# Mutating a minibinder against acetyl-CoA synthetase

The target is acetyl-CoA synthetase from the Bacteroidota/Chlorobiota group, possibly just one domain of it.

Target sequence: MSAVKLNIKTKEELLAAADEIKKSFLVNGLEVEEFLIQQFVKIKHELLIGGFRDPSFGPIIMFGSGGKYVEVFGDTAIKSCYLTDEDIEKMIVETSIGKILRGVRGELPGNIPGLKRIIKSCATMMIENNNIIEFDLNPLIVGEDDKYYAVDVRIKID

Starting binder: MSIDDLPWDEAEFVVRVLPAGAPRRRDPDGPITHLTRDPEDQAELRRLIRQMLGDGPDAPAVPTARFEL

The two are predicted to dock like this:
């Protein structure tokens, strides 16, 4: 009994696949309430952008390599959410993933202006919304199309 | 997000069942997430996510939607 269908290319295919899953579950005495449709993204990089409030230093933002083993690799830079353009640039150049995104070994740079704008938007969110305890975008995906994808968003509010 | 808003002309998709039954929570001590069904929490979460991601051509896409038959 399969709970997943791949290679969905049209709305019609989606609805047919969902109906097939629902019928299969019903034959086994199970009800299906909701479905999740997810775009297939061929992953180039996994990034992390996160934030929290420090009792002494106020709102903090973090940027680095994302994924399951973030703590193991330790590739993160941390700054106050009150960011200058220089602070954002430093976060990027301080991390291995940031250096990679700027271009290495003859590769073209990624969309650095877009990344800076996302970091700034996240920091601004923390500044303007005191009820946010913490948040993370992990992973924030860079696709092979060089676009950003927010596949999992976590926000903890008071 | 409606399934009608997905970029059908540009991408392939995976569909999966969301688990039935108990309330969807990511952390029993934790946050309001994009998985909550409370309408007021959903509206606040959507506002915060929009602020976080921004708008314009470089804004991260949210590549998922939920739906029922």

All structures here are computed, and each mutation's effect comes from comparing predicted interfaces, not from measurement.

## Near the binder's two ends

What happens when the binder's Leu6 changes to Ile? The mutation is predicted to weaken binding. Leu6 sits in a loop and rests against the target's Ile37. The mutant cannot be placed with confidence, so its contacts offer no explanation. The starting design remains the parent sequence, the best so far and the basis for the next mutant.

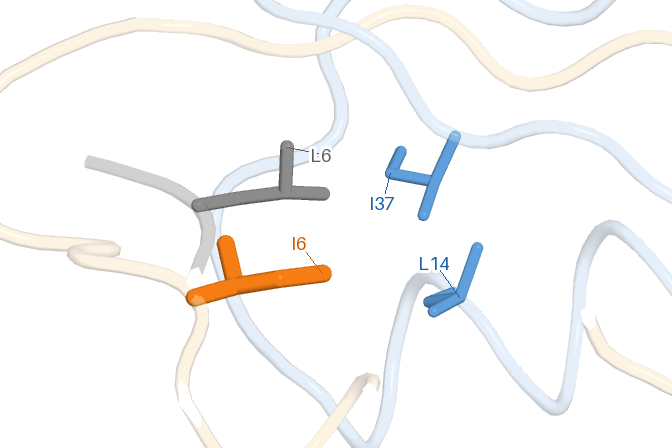
Leu6 to Ile beside the target's Leu14 and Ile37, with the old side chain gray, the new one orange and target residues blue. Only one of the repeated predictions is pictured each time, with dashes for its possible hydrogen bonds; the discussion ignores those that don't recur across predictions.

How about Arg24 to Lys with Phe67 to Val? Predicted binding is essentially unchanged, and neither is kept. Neither residue at loop position 24 holds a steady contact. In the last strand, Val67 keeps the backbone hydrogen bond to the target's Phe35 and the packing on Ile37, but loses the ring's packing on Leu14, Ala18 and Phe35. New contacts elsewhere may compensate.

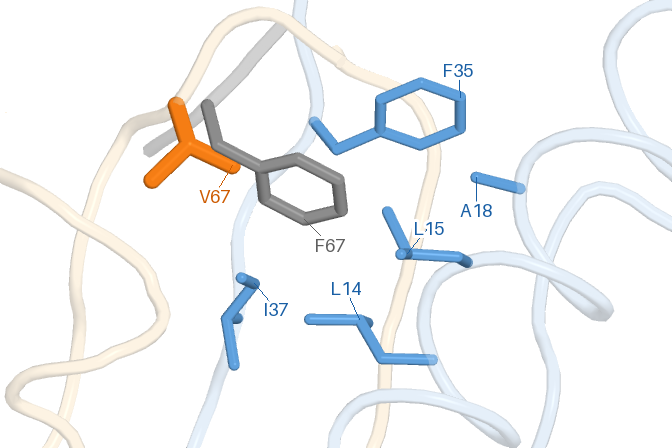
Phe67 to Val, with the target's Leu14, Leu15, Ala18, Phe35 and Ile37.

## The middle strands and the loops

What do Pro31 to Thr and His34 to Asn do together? They are predicted to strengthen binding greatly, and this mutant becomes the parent sequence. In the second strand, Pro31 had no stable contact, whereas Thr31 lies against the target's Arg154. In the following loop, His34 only grazed the target, but Asn34 hydrogen-bonds to the backbone of its Val153. The binder's Gly30 also gains a backbone bond to the target's Ile157. Better pairing along this target strand is a plausible cause, though neither mutation can be credited alone.

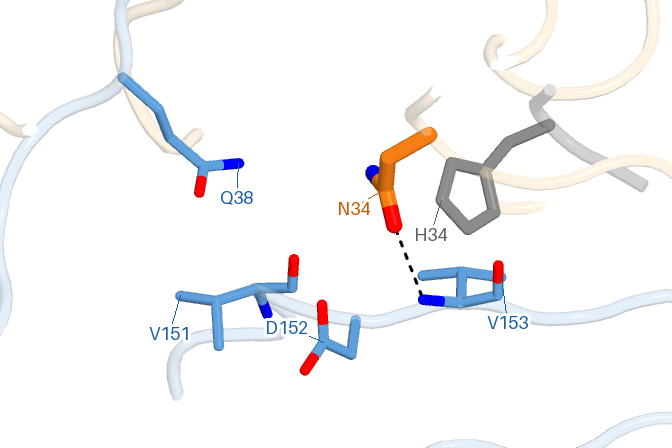
His34 to Asn, with the target's Gln38, Val151, Asp152 and Val153.

What follows from Leu6 to Asn plus Ala11 to Leu? The pair is predicted to diminish binding sharply and is dropped. Polar Asn6 loses the target's Ile37, while bulkier Leu11 leaves Gln39 and only brushes Ile8 and Lys9. The binder's Trp8 also comes off the target's Ile8, Lys9 and Thr10, suggesting that the whole loop is unsettled.

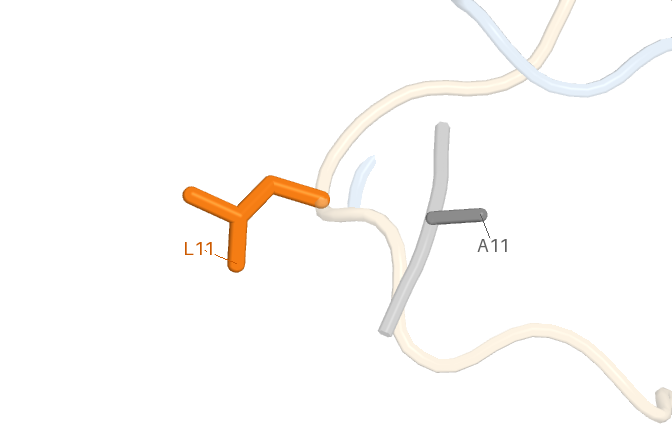
Ala11 to Leu, with the old binder overlaid on the new pose and no target residue near enough to draw.

Where do Asp58 to Gly and Leu69 to Tyr lead? Binding is predicted to weaken, so the parent sequence stays. Gly58 gives up a salt bridge to the target's Arg117 and a backbone bond to Tyr148. At the binder's tip, Tyr69 keeps most of the leucine's packing and adds hydrogen bonds, including one to the target's Asp19. Losing the anchor at loop position 58 may outweigh those gains.

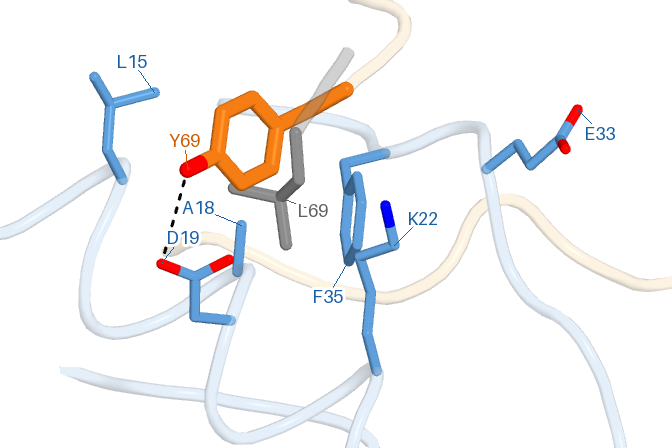
Leu69 to Tyr, with the target's Leu15, Ala18, Asp19, Lys22, Glu33 and Phe35.

And Pro60 to Arg, in the third strand? This mutation is predicted to boost binding and joins the parent sequence. Pro60 leaned on the target's Lys147 and Tyr149. Arg60 keeps Tyr149 and forms backbone hydrogen bonds with Tyr148 and Ala150. Proline has no backbone NH to donate, so the benefit may owe more to removing it than to adding a charge.

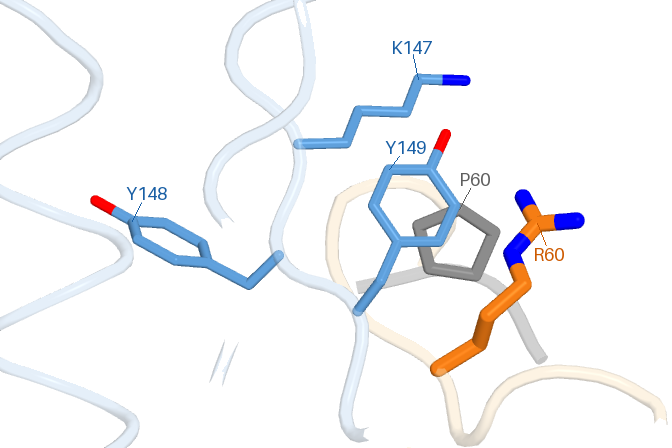
Pro60 to Arg, with the target's Lys147, Tyr148 and Tyr149.

## In and around the first strand

What comes of Arg16 to Glu with Leu18 to Ala? Together they are predicted to diminish binding and are left behind. Both keep their backbone bonds, and Ala18 still touches the target's Glu34 and Phe35. Glu16, however, loses the arginine's packing on the target's Leu36. Thinner coverage of this strand could be responsible, as could added negative charge near the target's Glu34.

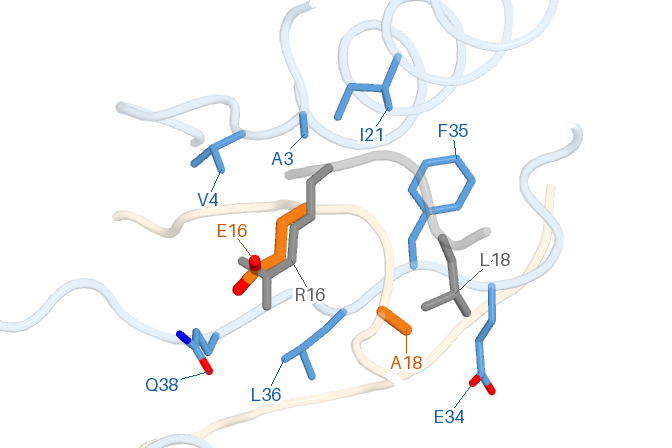
Arg16 to Glu and Leu18 to Ala, with target residues including Val4, Glu34, Phe35 and Leu36.

What if Leu6 to Ile is paired with Val15 to Gln? This mutant is predicted to weaken binding and is not kept. Ile6 reaches the target's Ile37, just as leucine did. Val15 had a backbone bond to the target's Lys5 and nestled against Ile8 and Leu14, whereas Gln15 moves over to Ala3, Ile21, Phe25 and Val32. The strand appears to slip out of register, perhaps because a long polar side chain suits valine's hydrophobic site poorly.

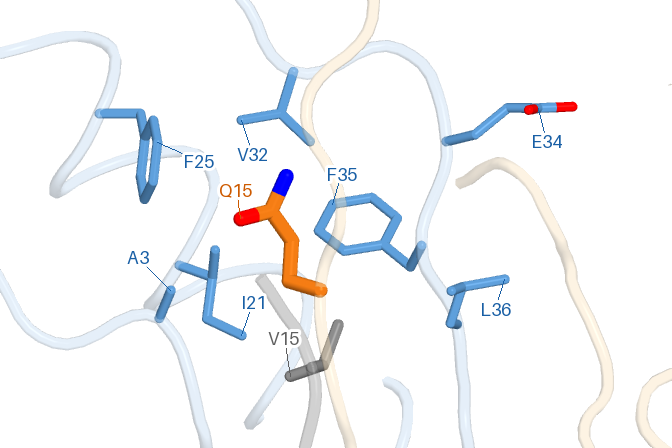
Val15 to Gln, with the old binder overlaid on the new pose and target residues including Ile21, Phe25, Val32 and Phe35.

What does Leu18 to Val do alone? It leaves predicted binding about level, and the parent sequence stands. Just past the strand, Val18 preserves the backbone bond to the target's Glu34 and the packing on Glu34 and Phe35, and also touches Leu36. Either hydrophobic side chain seems adequate.

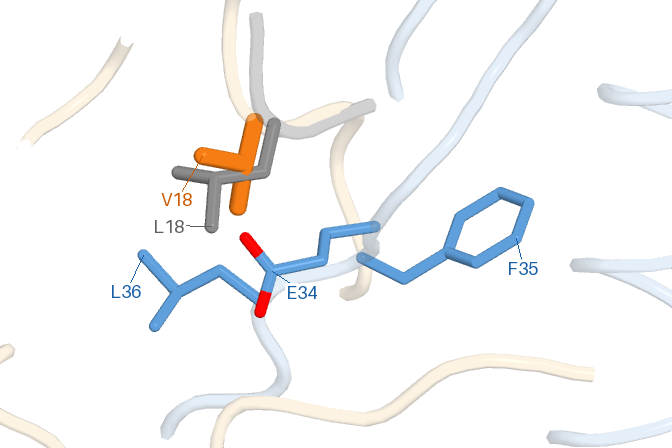
Leu18 to Val, with the target's Glu34, Phe35 and Leu36.

How do Phe13 to Ile and Glu68 to Asp fare? They are predicted to weaken binding severely and are discarded. Phe13 spans the target's Ile8, Ile37, Gln38 and Gln39, but Ile13 reaches only the two isoleucines. Near the binder's tip, Glu68 lay against the target's like-charged Glu34, which Asp68 scarcely reaches. The missing ring is the likelier cause, though this pair cannot establish that.

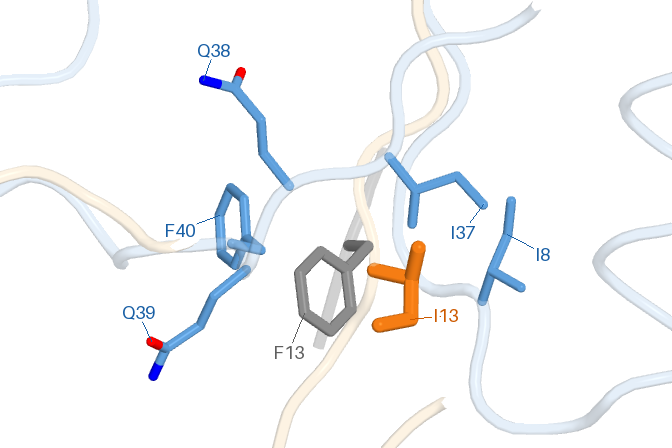
Phe13 to Ile, with the target's Ile8, Ile37, Gln38, Gln39 and Phe40.

What about Arg16 to Gln alongside Pro63 to Ala? Predicted binding hardly moves, and neither is adopted. Gln16 retains the arginine's contacts with the target's Val4 and Leu36, so a positive charge looks dispensable here. In a later loop, Ala63 keeps its backbone bond to the target's Gln39 and trades proline's packing for another hydrogen bond to that residue.

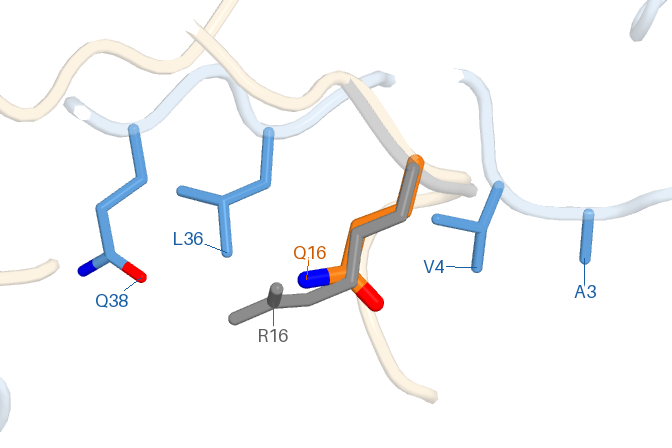
Arg16 to Gln, with the target's Ala3, Val4, Leu36 and Gln38.

What is the effect of Leu6 to Glu with Asp29 to Asn? The combination is predicted to diminish binding, so it is set aside. Charged Glu6 loses the hydrophobic contact with the target's Ile37, as Asn6 did. In another loop, Asp29 rested on the target's Lys156, which neutral Asn29 only skims. Either loss could contribute.

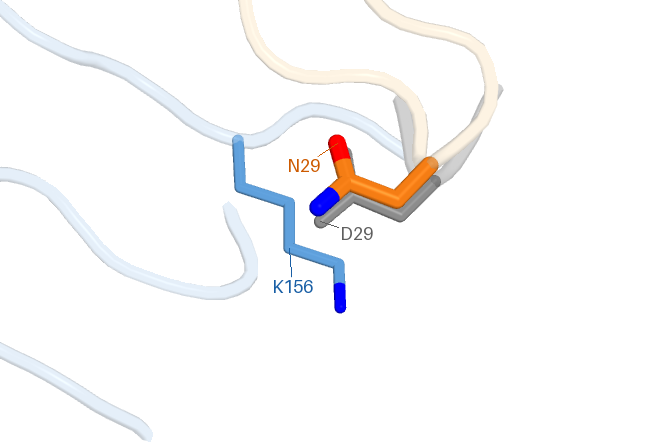
Asp29 to Asn, with the target's Lys156.

## Across the strands and the helix

What happens with Arg66 to Val, in the last strand? It is predicted to strengthen binding and enters the parent sequence. Arg66 formed a salt bridge with the target's Glu34, while Val66 simply packs against it. The contacts do not explain the gain, but valine's preference for strands may steady this segment.

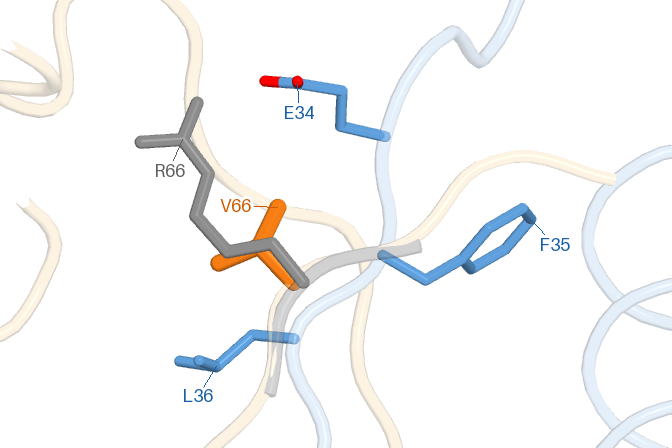
Arg66 to Val, with the target's Glu34, Phe35 and Leu36.

How does the binder respond to Gln51 to Tyr plus Ala59 to His? Binding is predicted to weaken, and both are dropped. On the helix, Gln51 hydrogen-bonded to the target's Glu128 and Asn129. Tyr51 packs more broadly but loses the Asn129 bond. In the third strand, His59 adds the target's Ile118 to alanine's contact with Tyr148. The extra bulk may fit poorly at either site.

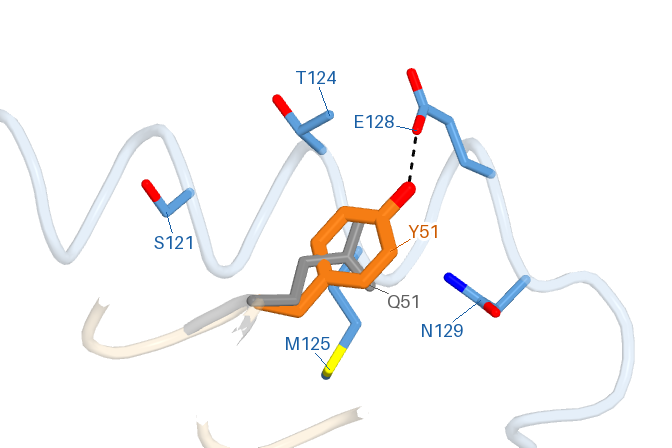
Gln51 to Tyr, with the target's Ser121, Thr124, Met125, Glu128 and Asn129.

What does Asp29 to Asn do by itself? It makes little difference to predicted binding and is not retained. Asn29 again loosens the contact with the target's Lys156, and now brushes Ile157 too. This points to Glu6 as the main liability in the earlier pair, although the parent sequence has since changed at position 66.

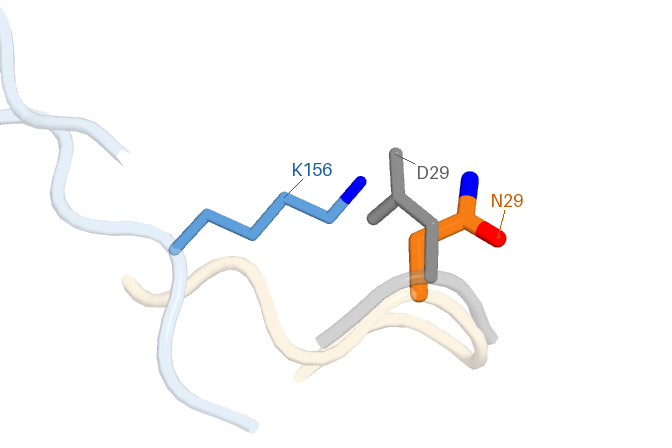
Asp29 to Asn, with the target's Lys156.

What about Phe13 to Thr? This mutation is predicted to diminish binding drastically and is not carried forward. Small, polar Thr13 loses the ring's broad packing and the backbone bond to the target's Ile8, making only glancing contact with Ile8, Lys9 and Gln39. Together with the Ile13 mutant, this suggests that the site needs a large side chain, probably an aromatic one.

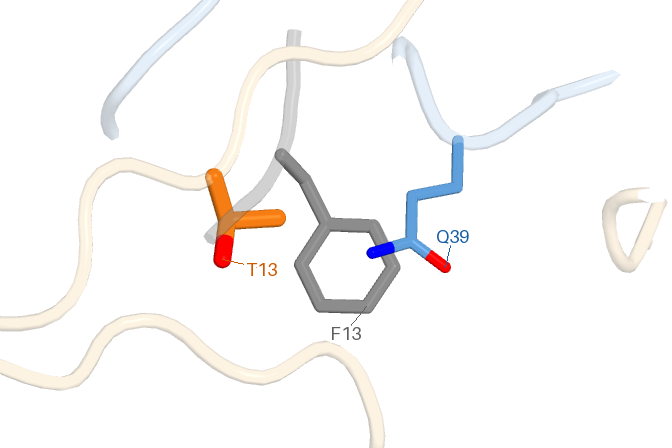
Phe13 to Thr beside the target's Gln39, with the old binder overlaid on the new pose.

## What the target wants

The best design carries Pro31 to Thr, His34 to Asn, Pro60 to Arg and Arg66 to Val. It is predicted to bind far more strongly than the starting design.

Final binder: MSIDDLPWDEAEFVVRVLPAGAPRRRDPDGTITNLTRDPEDQAELRRLIRQMLGDGPDARAVPTAVFEL

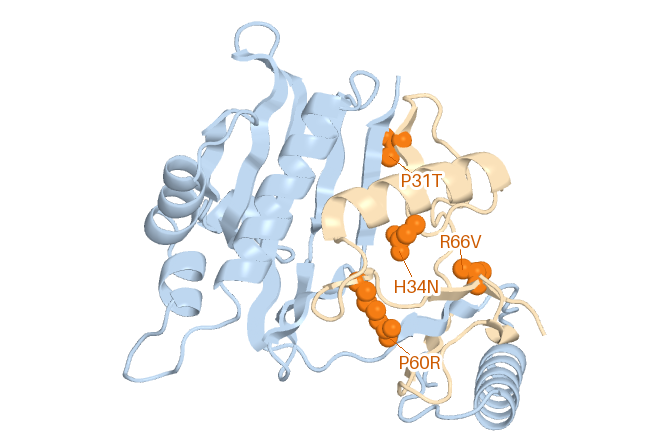
The final complex, with the target pale blue, the binder pale orange and side chains that differ from the start as orange spheres.

The predictions favor a binder that pairs its backbone with the target's strands, around Glu34 to Phe40 and Tyr148 to Ile157. On the binder, they favor Thr31 and Asn34 together, a backbone hydrogen-bond donor such as Arg at 60, and Val at 66. Hydrophobic anchors complete the interface: above all the ring of Phe13, and probably Leu6 and Val15. The helix's Leu48 and Met52 cover the target's Met125, but were never varied.

The predictions tolerate Val18, Asn29 and, in the pairs tried, Gln16 and Val67. They disfavor smaller side chains at 13 and every replacement tried at 6. With less certainty, since these came in pairs, they also argue against Gln15, Glu16 with Ala18, Gly58 with Tyr69, and added bulk at 11, 51 or 59.